The starting design was a 63-residue helical minibinder, modelled against the bacterial small ribosomal subunit protein uS8.

Target sequence: MNDRISDLLARLQNGIIARKETINVPVTKGNKGVLDILKREEMINGYENDPEDVTMFRVTYMYTDGEPEVSKFVRISKPGLRKYVTAKDIKPVMNGRGISIISTSQGLMSGAVAKSKKLGGELICEIW

Starting binder sequence: NELALTPAEQRFSDEFMSPPIREELAGDPERYLESILRVAEAMGEEEFREIKAGARERLERAR

Structure prediction before any mutation:
Amino acid sequence: MNDRISDLLARLQNGIIARKETINVPVTKGNKGVLDILKREEMINGYENDPEDVTMFRVTYMYTDGEPEVSKFVRISKPGLRKYVTAKDIKPVMNGRGISIISTSQGLMSGAVAKSKKLGGELICEIW
Amino acid sequence: NELALTPAEQRFSDEFMSPPIREELAGDPERYLESILRVAEAMGEEEFREIKAGARERLERAR
Repeated sequence: MNDRISDLLARLQNGIIARKETINVPVTKGNKGVLDILKREEMINGYENDPEDVTMFRVTYMYTDGEPEVSKFVRISKPGLRKYVTAKDIKPVMNGRGISIISTSQGLMSGAVAKSKKLGGELICEIW
Repeated sequence: NELALTPAEQRFSDEFMSPPIREELAGDPERYLESILRVAEAMGEEEFREIKAGARERLERAR
């Protein structure tokens, strides 16, 4: 699995487009890292193991008044073209209404958290 | 006890298995360890090698 994060983002994006309440994604270390950030940022309602398949997370989207709290999942750094940022160069996404996810030496974290820790890294994706 | 979760397996369970699933499995140590192994195996060949090897060995001995 060379690009599991792109698969995750595609599944998340497709579920929003289809207006689904839940979707399944594989349980992986990277996927959990992204979902934890999304849950902490209140962009998803949560996730838990699918009771019918413990190898999958069932992710519950967050909708307010019928509108999703998050609408776009954009992969930035790709296996064929990696993108890196320094802590100084981490910029707000959508004027602060979205987030970036950075892969740092201390793990995956939002751009805002990475900047506060003065950590740069690989700019994985932007979500709004 | 041979099927009790090791500290590493407990940490894996705490991180990757949600509370409802853990509660369901708590009464069945063999099924719990099998579930940990299944999840770790699904993550890929390189992930959690020591947990997978230890779980496989212990499950084989219990059968």

Every structure and binding outcome here was predicted by computer rather than measured.

From the binder's first helix, Glu15 lay against the target's Lys32, while Phe16 nestled among Val27, Lys29 and Lys32 and hydrogen-bonded through its backbone to Asn49. In the following loop, Ser18 rested on the target's Glu48 and formed hydrogen bonds with Asn49, both in a strand. Ile21, in the second helix, met the target's Asn49, Pro51 and Val54. From the third helix, Val39, Ala42 and Met43 covered the target loop residues Val27, Thr28, Val54 and Thr55, and the Met43 backbone hydrogen-bonded to the target's Arg4. This design was the first baseline, meaning the best design so far, on which each round was built.

Round 1 tried Glu15Asp+Met17Arg, and predicted binding fell sharply. Glu15 had leaned on the target's Lys32, while Met17, in the loop, had only grazed Asn49. The changes shortened an acidic side chain and added a positive one nearby, but the variant could not be placed reliably on the target, so no new contacts explained the loss.

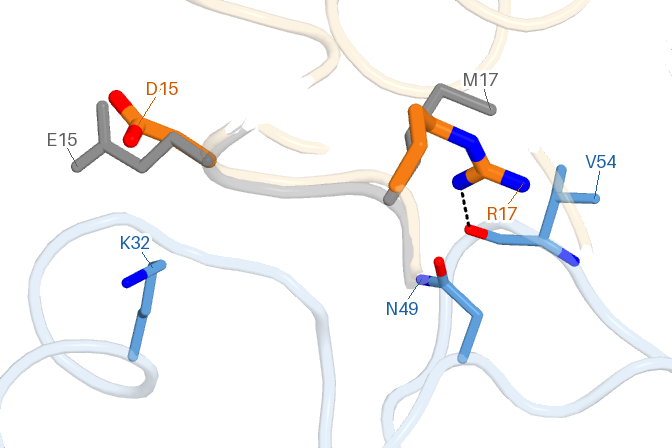
Met17Arg and Glu15Asp, with old side chains in gray, new ones in orange, and the target's Lys32, Asn49 and Val54 in blue. Dashes in these pictures mark polar contacts in a single prediction; only those that persist from model to model count as bonds in the text.

With Glu15Val+Ser18Ala+Ala42Glu in round 2, binding was expected to drop far below the baseline. No dependable bound structure emerged. Alanine lacks the hydroxyl that Ser18 had offered the target's Asn49, a plausible cost. However, a branched valine by the target's Lys32 or a larger, charged glutamate by its Thr55 could also have hurt.

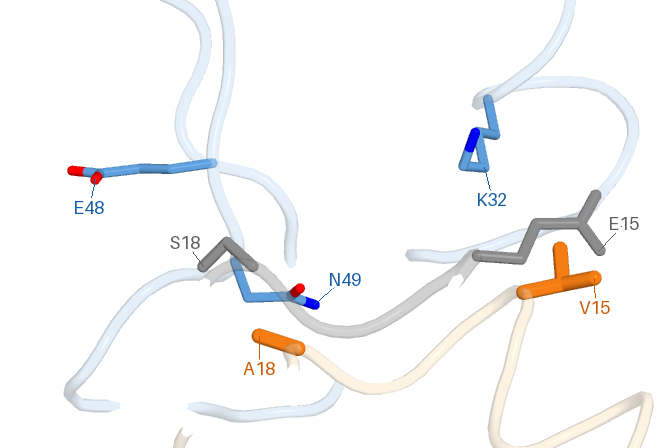
Ser18Ala and Glu15Val beside the target's Lys32, Glu48 and Asn49.

Round 3, Gln10Arg+Ser18Thr+Ile21Phe, was a predicted step back from the baseline. Position 10, in the first helix, had no lasting contact before or after. Thr18 reached the target's Tyr47 but lacked serine's hydrogen bond to the Asn49 backbone, while Phe21 kept Asn49 and Val54 and lost Pro51. Elsewhere, the binder's Arg38 met the target's Val54, and its Glu45 and Glu47 gained salt bridges to Arg4 and Lys29. The bulky ring may have shifted the neighbouring loop, though this round could not separate the changes.

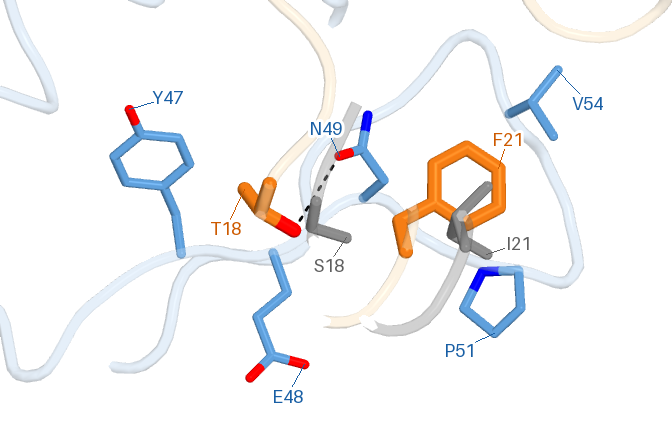
Ser18Thr and Ile21Phe with the target's Tyr47, Glu48, Asn49, Pro51 and Val54.

After Glu15Lys+Ser18His in round 4, modelled binding was greatly reduced. The binder had no trustworthy placement. Lysine put a positive charge where glutamate had met the target's Lys32, and histidine put a ring where a small hydroxyl had fitted against Asn49. Crowding at that strand was one possible cause.

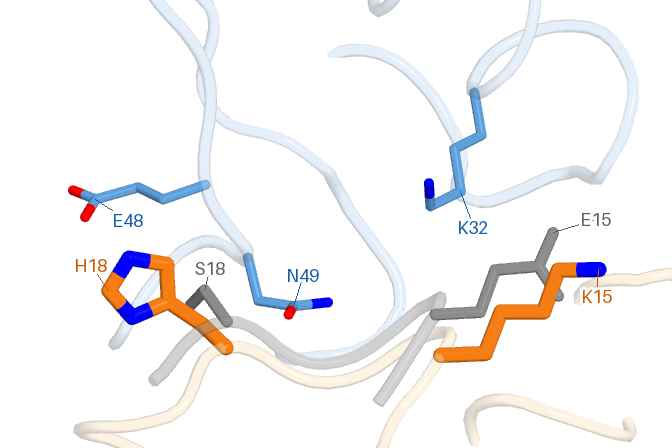
Ser18His and Glu15Lys near the target's Lys32, Glu48 and Asn49.

Round 5 introduced Met43Phe+Gly44Trp, and binding was expected to decrease steeply. Flexible Met43 had lain over the target's Val27 and Thr28, while Gly44, just past the third helix, had made no stable contact. The variant gave no convincing complex. Perhaps the rigid rings did not fit, or the loop needed glycine's backbone freedom.

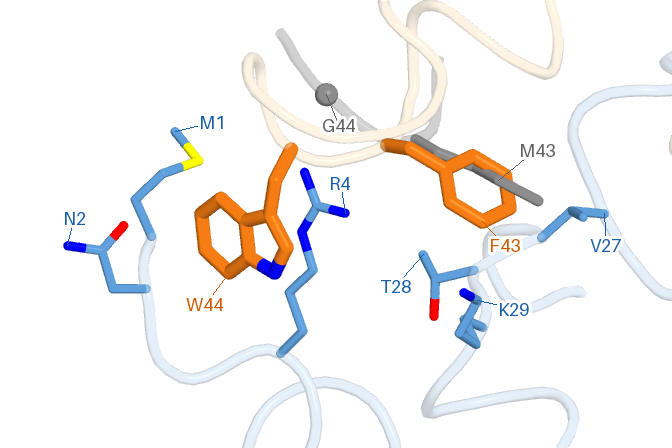
Met43Phe and Gly44Trp with target residues including Arg4, Val27, Thr28 and Lys29.

Ser35Arg, alone in round 6, was a large computed regression. Ser35, in the third helix, had merely brushed the target's Val54, yet with arginine there the binder's position became uncertain. So faint a contact explained little, although a long, charged side chain may have been hard to accommodate beside a hydrophobic valine.

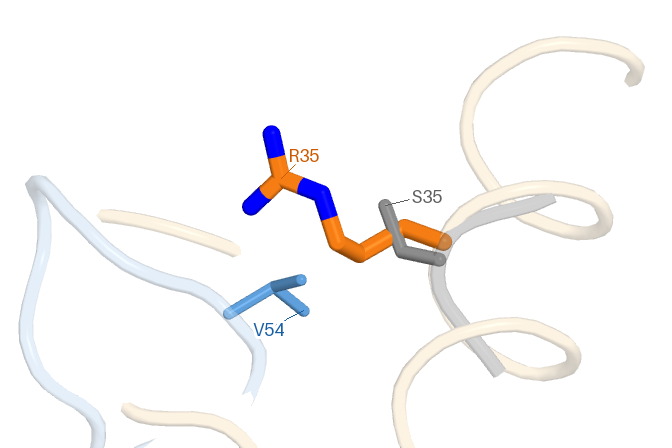
Ser35Arg next to the target's Val54.

After Ser18Thr on its own in round 7, predicted binding improved greatly. Threonine kept serine's contact with the target's Glu48 and its hydrogen bonds with Asn49, and it also settled against Tyr47. Its extra methyl group probably added packing without sacrificing the hydroxyl. This variant became the baseline, and it suggested that the loss in round 3 had come from Gln10Arg, Ile21Phe or both.

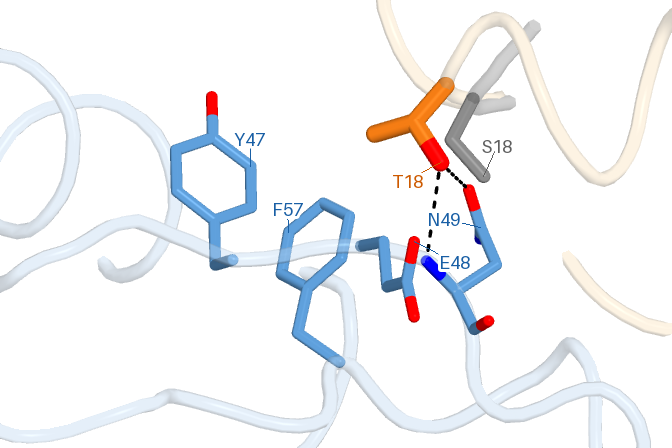
Ser18Thr with the target's Tyr47, Glu48, Asn49 and Phe57.

With Thr18Ile+Arg38Lys in round 8, binding was expected to fall far short of the new baseline. No reliable binding arrangement was found. Isoleucine branches like threonine but has no hydroxyl to offer the target's Asn49. Since Arg38, in the third helix, had only skimmed the target's Val54 and Thr55, and lysine kept its charge, the missing hydroxyl seemed the likelier cause, though it was not isolated.

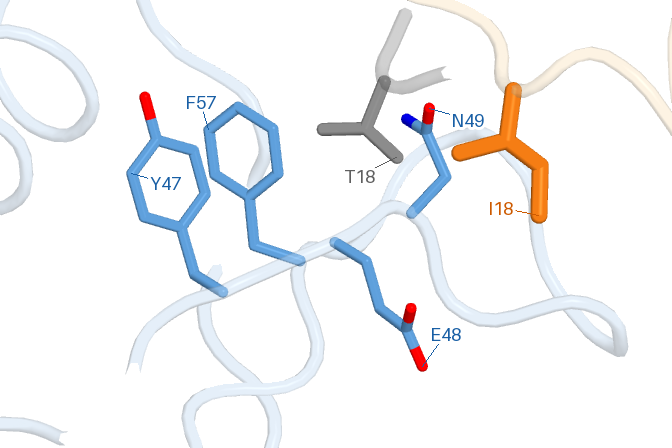
Thr18Ile with the target's Tyr47, Glu48, Asn49 and Phe57.

Round 9, Phe16Asp, was a severe predicted setback. The phenylalanine ring had lain among the target's Val27, Lys29 and Lys32, and without it the binder could not be docked with confidence. An acid might look like a natural partner for lysines, but their long hydrocarbon stems also make a greasy surface, and that was probably what the ring had used.

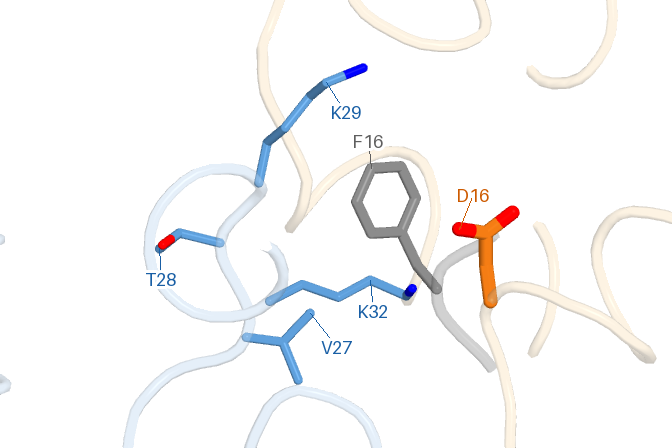
Phe16Asp among the target's Val27, Thr28, Lys29 and Lys32.

After Pro20Lys+Glu24Leu in round 10, computed binding was about the same. Both positions lay in the second helix, on the rim of the interface. Lys20 just grazed the target's Glu48, as proline had, and formed no salt bridge. Leu24 lost glutamate's faint contact with the target's Pro51, while the binder's Ile21 gained packing there. Neither change was kept.

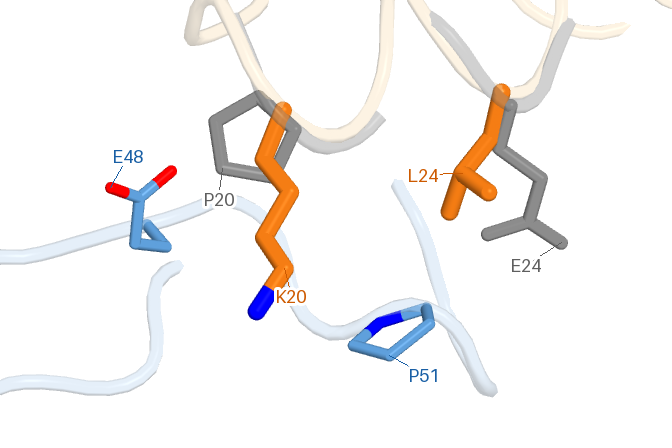
Pro20Lys and Glu24Leu near the target's Glu48 and Pro51.

Once Val39Ala was made in round 11, binding was expected to weaken greatly. Valine had reached from the third helix to the target's Val27 and Val54, whereas alanine scarcely met Val54 and Thr55. Trimming the side chain likely left a gap in this hydrophobic patch, and a new contact between the binder's Ser35 and the target's Val54 did not compensate.

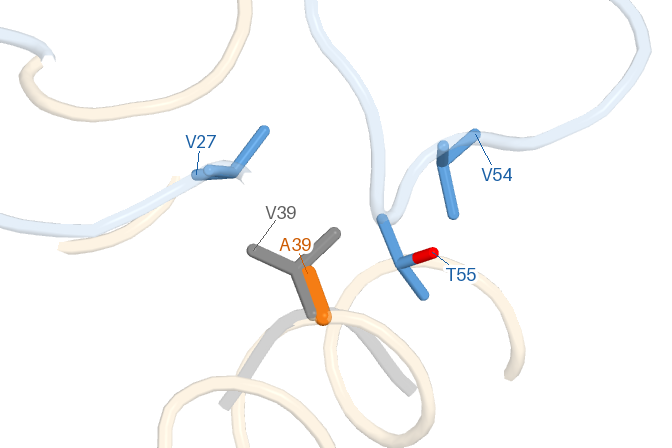
Val39Ala facing the target's Val27, Val54 and Thr55.

Round 12, Met17Leu+Phe48Tyr, was a predicted improvement on the baseline. Both loop residues behaved much like their predecessors: Leu17 brushed the target's Asn49, and Tyr48 rested on its Lys29. The binder's Val39 picked up the target's Thr55, but the contacts did not clearly explain the gain or say which change supplied it. Both joined Thr18 in the baseline.

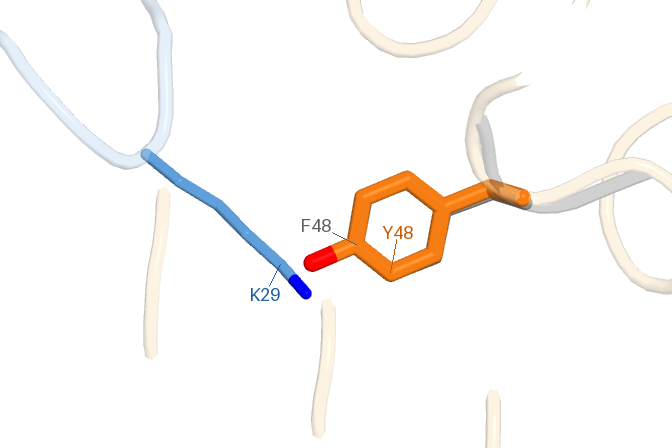
Phe48Tyr beside the target's Lys29.

After Glu15Arg+Glu24Val+Lys52Ile in round 13, modelled binding improved. Arg15 lay along the target's Lys29 as well as Lys32, where glutamate had met only Lys32. Val24 gave up a glancing contact with the target's Pro51, and position 52, in the fourth helix, had no persistent contact either way. Arginine's longer reach may have helped despite the like charges, but it was never tested alone. All three changes were carried forward.

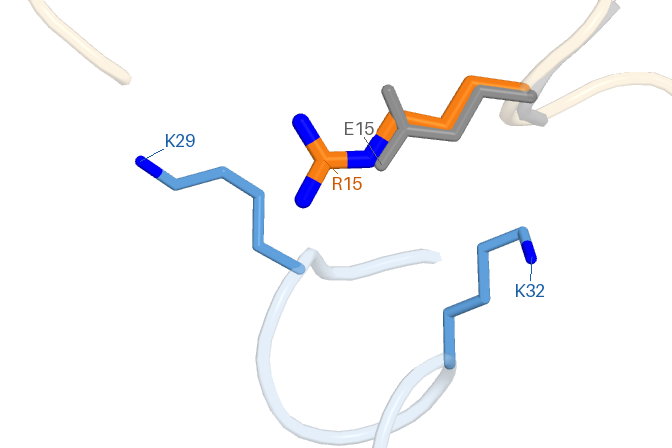
Glu15Arg alongside the target's Lys29 and Lys32.

With Phe16Ile in round 14, binding was expected to decrease from the baseline. Isoleucine made only light contact with the target's Val27, Lys29, Lys32, Asn49 and Phe57, and the backbone hydrogen bond to Asn49 was gone. The binder's Arg15 also came away from both lysines, although its Pro20 and Met43 gained contacts with the target's Glu48 and Lys29, respectively. Being hydrophobic was apparently not enough to replace a broad, flat ring.

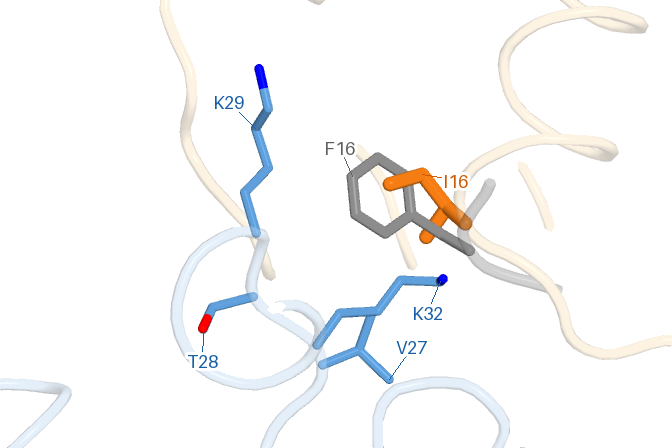
Phe16Ile among the target's Val27, Thr28, Lys29 and Lys32.

Round 15, Thr18Ser+Tyr48Phe, was a computed regression. Both changes restored starting residues. Serine preserved the hydrogen bonds with the target's Asn49 but lost Tyr47, while binder position 48 now only skimmed the target's Lys29 with either ring. This agreed with round 7 on the value of threonine's methyl group, though Tyr48Phe may have contributed.

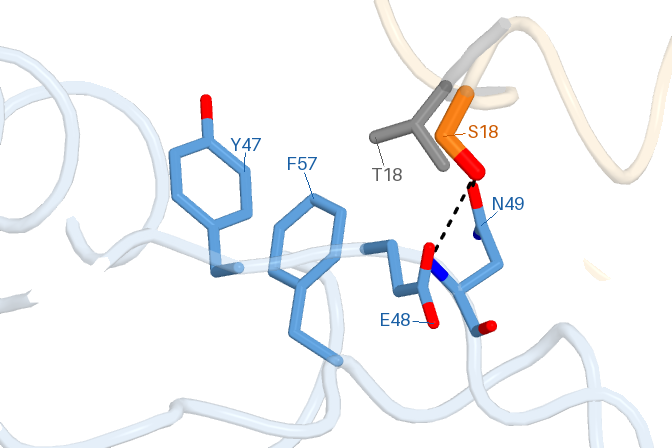
Thr18Ser with the target's Tyr47, Glu48, Asn49 and Phe57.

After Phe16Asn+Pro20Asn in round 16, predicted binding was much weaker. Asn16 retained only faint contact with the target's Lys32 and Asn49. The binder's Arg15 lost both target lysines, and its Val39 lost Val27. Meanwhile, Asn20 hydrogen-bonded to the target's Glu48 and the Asn49 backbone, and the binder's Ile21, Arg31 and Ser35 gained contacts around Pro51 and Val54. These additions seemingly could not make up for the missing ring, and the baseline stood.

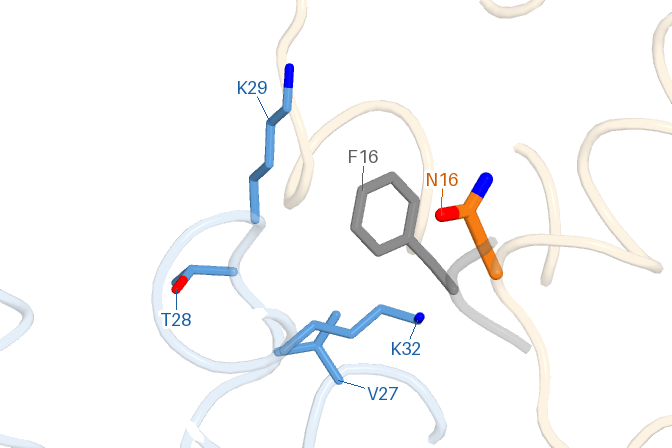
Phe16Asn among the target's Val27, Thr28, Lys29 and Lys32.

The best design overall came from round 13. It carried Glu15Arg+Met17Leu+Ser18Thr+Glu24Val+Phe48Tyr+Lys52Ile and was predicted to bind far better than the start. Its confidently modelled interface also included salt bridges from the binder's Arg38, Glu45 and Glu47 to the target's Asp53, Arg4 and Lys29, respectively.

Its sequence: NELALTPAEQRFSDRFLTPPIREVLAGDPERYLESILRVAEAMGEEEYREIIAGARERLERAR

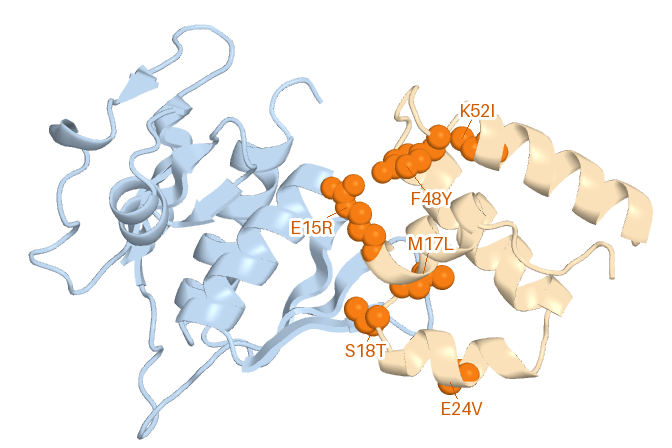
The whole final complex, with the target in pale blue, the binder in pale orange and side chains that differ from the start as orange spheres.

For this face of uS8, the predictions favored a binder anchored at positions 16, 18 and 39. Position 16 did best with phenylalanine's ring against the target's Val27, Lys29 and Lys32. Position 18 did best with threonine, offering a hydroxyl to Asn49 and extra packing on Tyr47. Position 39 called for valine's hydrophobic bulk over Val27 and Val54. The binder's Arg15, Leu17 and Tyr48 were favored only as parts of combined changes, as were Val24 and Ile52, which made no lasting contact.

The predictions argued against smaller or polar side chains at binder position 16, alanine at 39 and arginine at 35. With less certainty, because other changes came along, they also disfavored losing the hydroxyl at 18 and adding aromatic bulk at 21, 43 or 44. Overall, they favored keeping close packing and the hydrogen bonds to the target's Asn49 ahead of adding polar contacts around the edge.